The target was the GmrSD restriction endonucleases N-terminal domain-containing protein from Acinetobacter.

Target sequence: MKISEFNALIKPIERPIRNFHCGFNYLETWIQGESEYCADGIDFTPDFQRGHVWTEQQQVYFLENVLRRIVDERGLTICFNNPAWRETDLTGDLPDQTVCVDGLQRLTAIRKFIKGELTVFGIKHNDLPMRVILRDLRIVIQMYDFQNKKDLLQFYLDINSGGTAHTEVELNRVRALMKEKEEG

Starting minibinder: MRRRFYFYVRLKGDKSYVIPVELAVEPPPGPNYVEIPASEEEIEAFESGRITPEELAELARRLRR

A model of the two together, with the target as the first chain:
């Protein structure tokens, strides 16, 4: 099978243009810096992202599992998209903006912990041993550069359909947004 | 899988930010960001303030050329 035949059949997506690990303690530096590169900052609530937020109890429970090393690399991955991230001309209908595609609830919990707004096992982030802060608390940032909303919505559906993380109502709302883009 | 350390430097005009990162794959090239290879010792120096974000941004601007 030739590579052109494979690509026509399977239609693989492109790999993320960045997939790097950094410490929790550098997350605000990254967010603030990337927000200055976008006209309207980072969009954490794009129209396809559910508006539901974790309770504080759910945020604390997630962070307990992080500190106990129960949460693996997948659970510490936050996915973003920006069609202009390579600083090239836009070729599709998505604007020059970084948007959070996946992991918003986990990201929100992590940011609150870094800011001292949560206590986990009776401990605030900045009171943890320095070795834990510098070596054990890491996030994976994935950056995609999808050019078209249709492809981004399809990606969102695909990454959220393989598990049971979303209700059919939430997934059907995204499917309806996709039909709107196709019909104009 | 063995990850490698870098200083990730993002540049836009006079503005910049620097974070230490680990990458499992070779970083792709880009005009407004520079990944500077770093040893563990250099990462520790950055964490302690012995290497500053301003020094790394200056180096990144030179390397971008």

All structures and binding outcomes here came from computation, and none was measured.

The first variant, Y17Q, changed a tyrosine on the binder's second strand that lay against target Thr29, Trp30, Gly33 and Glu34 and hydrogen-bonded to Glu34. It was predicted to underperform the starting design by a wide margin and was dropped. No reliable bound structure emerged, but glutamine probably could not cover this target helix as a broad aromatic ring did.

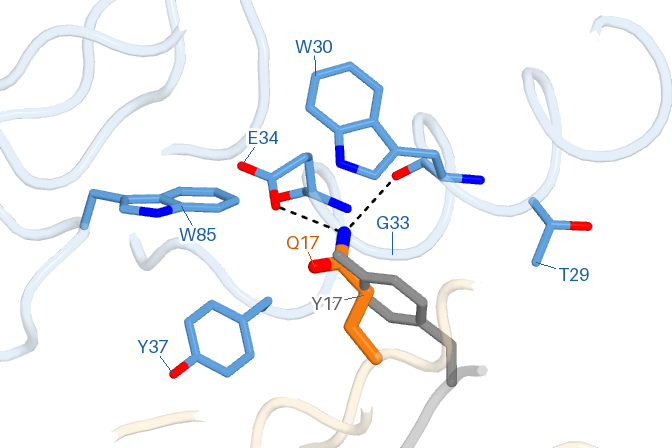
Y17Q, with the old side chain gray, the new one orange and target residues, including Thr29, Trp30, Gly33 and Glu34, blue. Dashes in these pictures mark polar contacts in a single prediction; a bond that most other predictions lack is treated as absent in the text.

E22D shortened a glutamate on the same strand that paired backbone to backbone with target His21 and formed a salt bridge with target Arg138. In the model it seemed to hurt binding badly, so Glu22 stayed. The variant could not be placed with confidence. Since aspartate kept the charge, reach or glutamate's greater tolerance for strand geometry may have mattered.

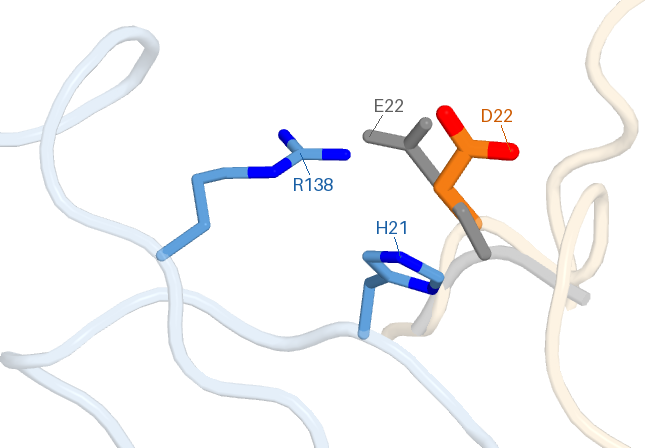
E22D laid onto the earlier pose, beside target His21 and Arg138.

I19N altered a second-strand isoleucine nestled among target Phe20, Cys22, Tyr26, Thr29 and Trp30. The starting design was expected to remain much the better binder and was kept. The variant's pose was uncertain, though burying a polar amide in this largely nonpolar patch would likely cost hydrogen bonds to water without replacing them.

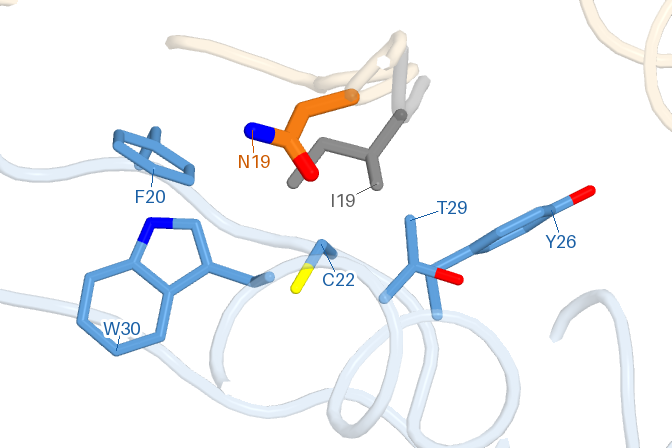
I19N superimposed on the earlier pose, among target Phe20, Cys22, Tyr26, Thr29 and Trp30.

R3I replaced a loop arginine near the binder's N-terminus that rested on target His21. Predicted target engagement fell sharply relative to the starting design, and Arg3 was retained. There was no dependable pose to inspect, and the old contact alone did not explain so large an effect.

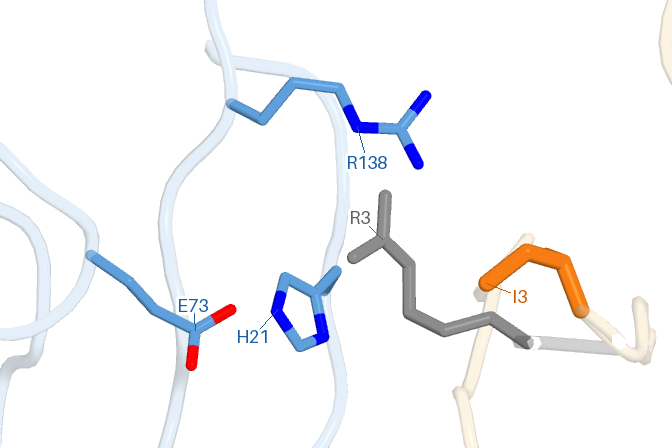
R3I laid onto the earlier pose, with target His21, Glu73 and Arg138.

R10W changed the binder's first strand, where Arg10 formed a salt bridge with target Glu34, touched target Tyr37 and Trp85, and made a backbone hydrogen bond to Tyr37. Its computed standing was far below the starting design's, and it was discarded. The model settled on no clear arrangement. The rigid indole may simply have been too bulky for the site.

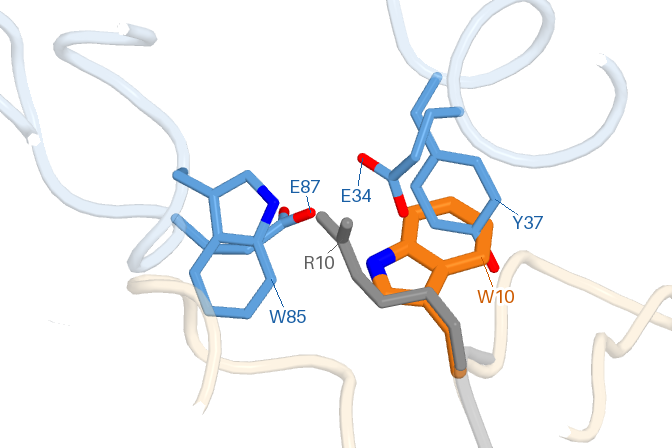
R10W superimposed on the earlier pose, near target Glu34, Tyr37 and Trp85.

R10I exchanged that same arginine, with its salt bridge to target Glu34, for isoleucine. This seemed to help predicted binding, and the variant became the best design so far. Ile10 sat against target Gly33 and Tyr37, while binder Tyr17 switched its hydrogen bond from target Glu34 to Glu36. The salt bridge was evidently dispensable. A compact, beta-branched residue probably suited the strand and fitted beside the target helix more easily than arginine or tryptophan.

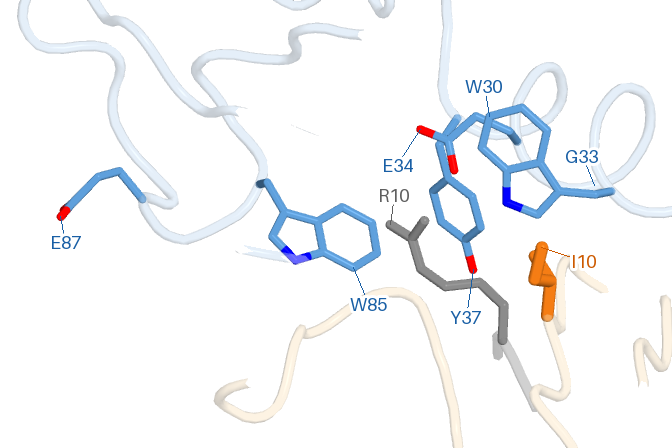
R10I with target Gly33, Glu34, Tyr37 and Trp85.

A24D put an acid at a binder loop position that had no consistent target contact. The best design so far was expected to bind better, so Ala24 stayed. The aspartate only grazed target His21, and binder Glu22 regained a salt bridge with target Arg138. These contacts did not account for the decline.

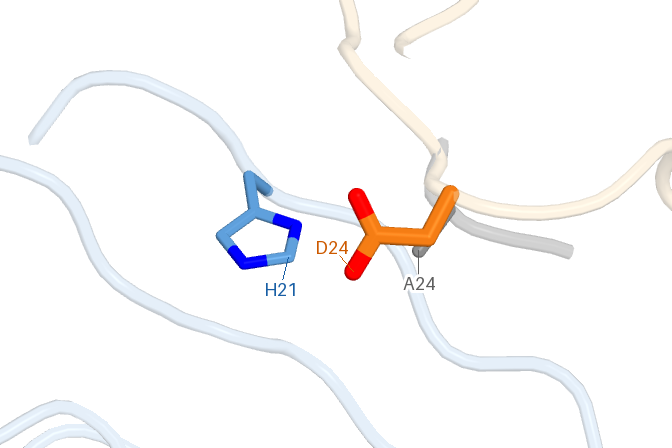
A24D near target His21.

E47V replaced a glutamate on the binder's first helix that touched target Leu134 and paired with target Arg135. Modelled engagement was greatly reduced relative to the best design so far, and the substitution was dropped. Valine contacted target Tyr26 and Leu134, but Arg135 lost its salt bridges to both this position and binder Glu44. Nonpolar contact apparently could not make up for the missing charge pairing.

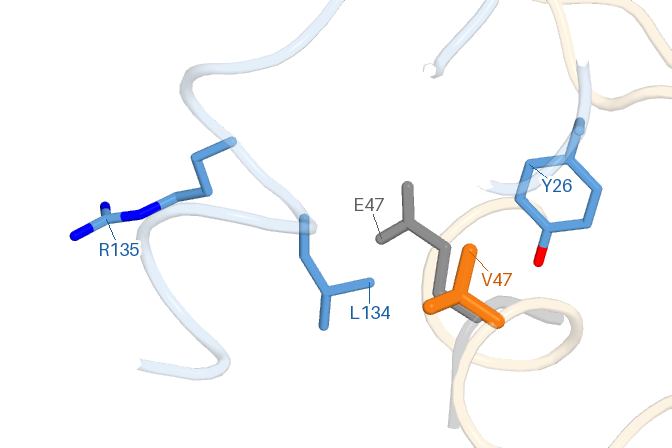
E47V with target Tyr26, Leu134 and Arg135.

G30E added a side chain to a binder loop glycine that just brushed target Arg18 and Trp85. It was predicted to fall far short of the best design so far and was set aside. Glu30 made only marginal contact with target Arg18 and Arg86. Binder Pro31 lost its contact with target Trp85, and binder Leu11 and Lys12 lost contacts with target Tyr37. Glycine may have allowed a loop shape that glutamate disfavored.

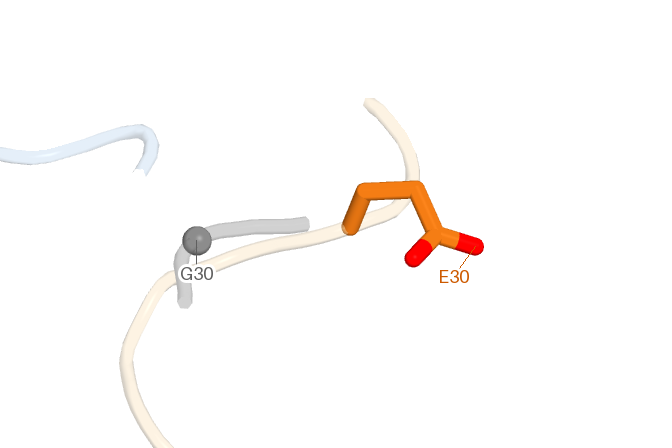
G30E with the old binder laid onto the new pose and no target residue close enough to draw.

L23E/P28L changed both a second-strand leucine lying on target Phe20 and a loop proline whose backbone hydrogen-bonded to target Arg18. The pair seemed to help binding in the model and joined R10I in the best design so far. Glu23 touched target Asn19 and Phe20 and hydrogen-bonded to their backbone. Leu28 kept the bond to Arg18 and reached target Ile17 and Arg86, while binder Arg3 gained a salt bridge with target Glu73. Polar bonding, added packing or both could have contributed, and this variant alone could not separate them.

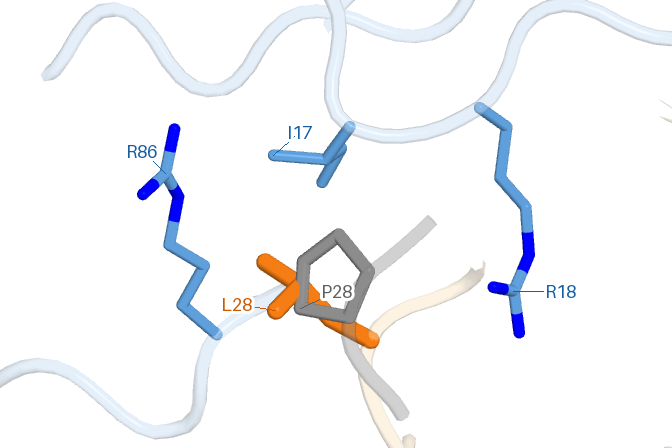
P28L with target Ile17, Arg18 and Arg86.

E47R reversed the charge of the binder helix glutamate that met target Leu134 and Arg135. The best design so far was expected to remain the stronger binder and was kept. Arg47 brought a positive charge close to target Arg135, presumably turning attraction into repulsion. Together with the valine result, this suggested that the site favored an acid.

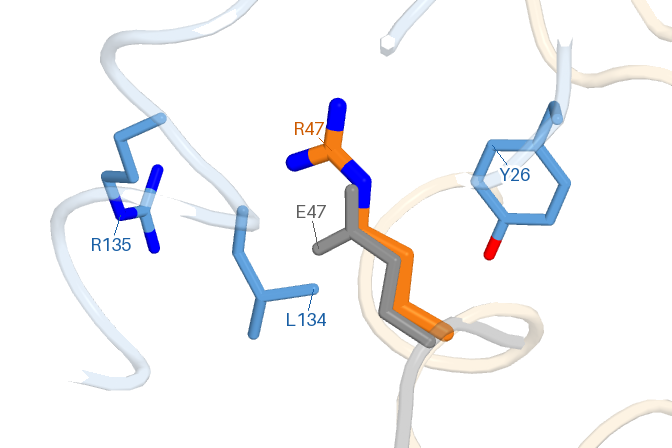
E47R beside target Tyr26, Leu134 and Arg135.

Y8M replaced a first-strand tyrosine that leaned on target Arg18 and Phe20. Predicted engagement improved over the best design so far, and the substitution was carried forward. Met8 kept the contact with Phe20 but left Arg18, which now formed a salt bridge with binder Glu23. Binder Ile19 also regained contact with target Cys22 and Tyr26. The slimmer, flexible methionine may have let its neighbors settle more closely onto the target.

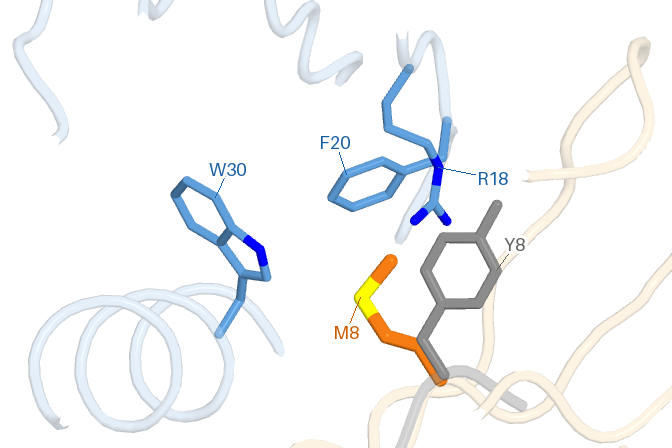
Y8M with target Arg18, Phe20 and Trp30.

P29D changed a binder loop proline at the fringe of target Arg18 and Trp85. It was computed to underperform the best design so far, so Pro29 stayed. Asp29 scarcely reached Trp85, and binder Glu23 lost its packing against Arg18 and its hydrogen bond to the backbone of target Asn19. Proline's rigidity may have helped position the nearby strand despite its own minimal contact.

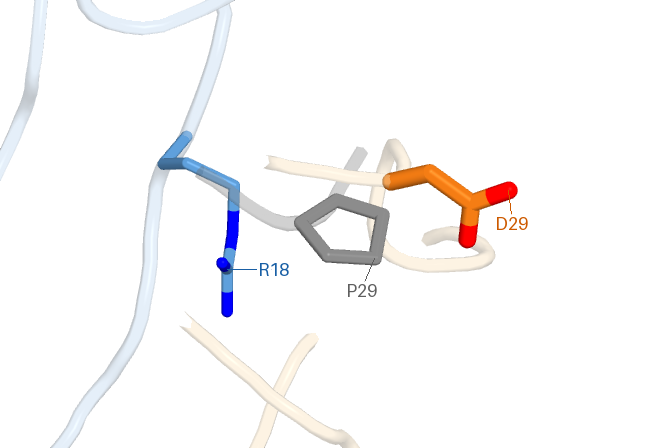
P29D near target Arg18.

E23L restored the original leucine where binder Glu23 lay along target Arg18, Asn19 and Phe20, with a salt bridge to Arg18 and a hydrogen bond to the Asn19 backbone. The reversal seemed to hurt predicted binding and was not adopted. Leucine touched only Phe20. Because binder Leu28 remained, this comparison isolated a benefit of Glu23 in the Met8 background, probably from its polar bonds. The separate value of Leu28 remained unknown.

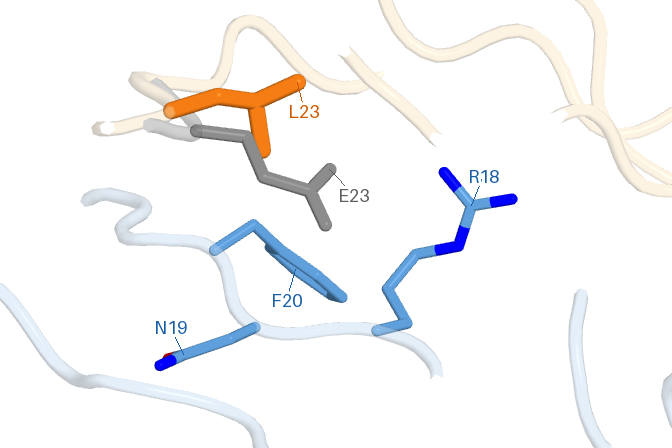
E23L with target Arg18, Asn19 and Phe20.

P20M replaced a second-strand proline resting against target Tyr26. The best design so far was expected to be by far the better binder, and the proline stayed. Methionine still touched Tyr26, but binder Ile19 lost contact with target Cys22, and binder Glu23 lost contacts with target Arg18 and Asn19. Proline's constrained backbone likely helped align the strand.

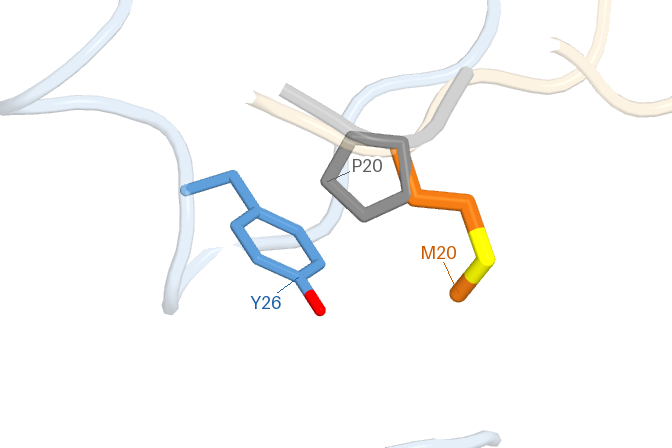
P20M beside target Tyr26.

I19W enlarged the binder isoleucine seated among target Cys22, Tyr26, Thr29 and Trp30. Computed engagement dropped steeply relative to the best design so far, and Ile19 was retained. Tryptophan contacted target Phe20, Tyr26 and Trp30, but binder Val21 came away from Phe20, and binder Arg3 from target His21 and Glu73. Taken with I19N, this suggested a patch that needed both nonpolar character and moderate size.

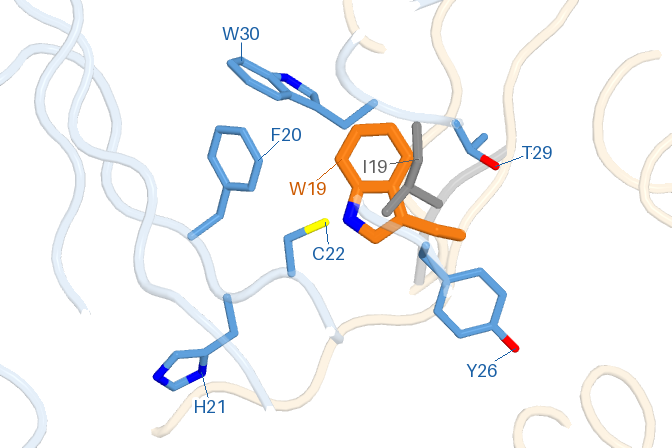
I19W among target Phe20, Cys22, Tyr26, Thr29 and Trp30.

The best design overall was Y8M/R10I/L23E/P28L. It was predicted to bind far better than the starting design, with a confidently modelled interface.

Final sequence: MRRRFYFMVILKGDKSYVIPVEEAVEPLPGPNYVEIPASEEEIEAFESGRITPEELAELARRLRR

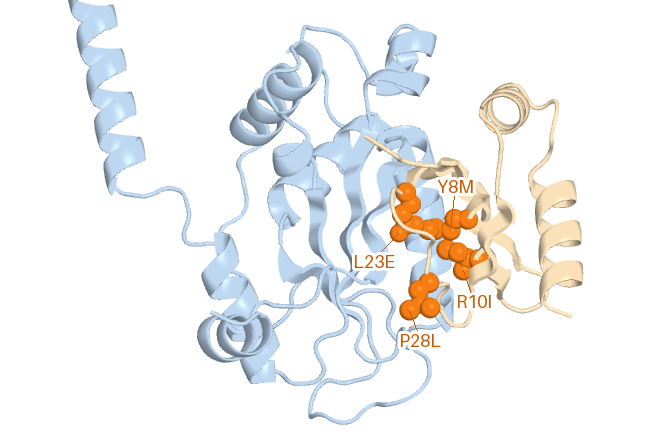
The final complex, with the target pale blue, the binder pale orange and the side chains changed by Y8M/R10I/L23E/P28L as orange spheres.

For this target, the predictions favored an interface built around the binder's second strand. Its core called for aromatic Tyr17 against the target helix from Thr29 to Glu36, a medium-sized hydrophobe such as Ile19 beside target Tyr26 and Trp30, and Pro20 on Tyr26. On the binder's first strand, they favored modest nonpolar side chains, with Met8 on target Phe20 and Ile10 over target Gly33.

Around that core, the predictions favored complementary charges: binder Glu22, Glu23 and Glu47 facing target Arg138, Arg18 and Arg135, respectively, and binder Arg3 near target His21 and Glu73. In the binder, they disfavored tryptophan at position 10 or 19, polar amides at 17 or 19, a shorter acid at 22, and loss of the acid at 23 or 47. They also disfavored replacing Arg3 or Pro20 with the hydrophobes tried, or putting acids in place of loop residues Ala24, Pro29 and Gly30, where the added charge found no firm partner.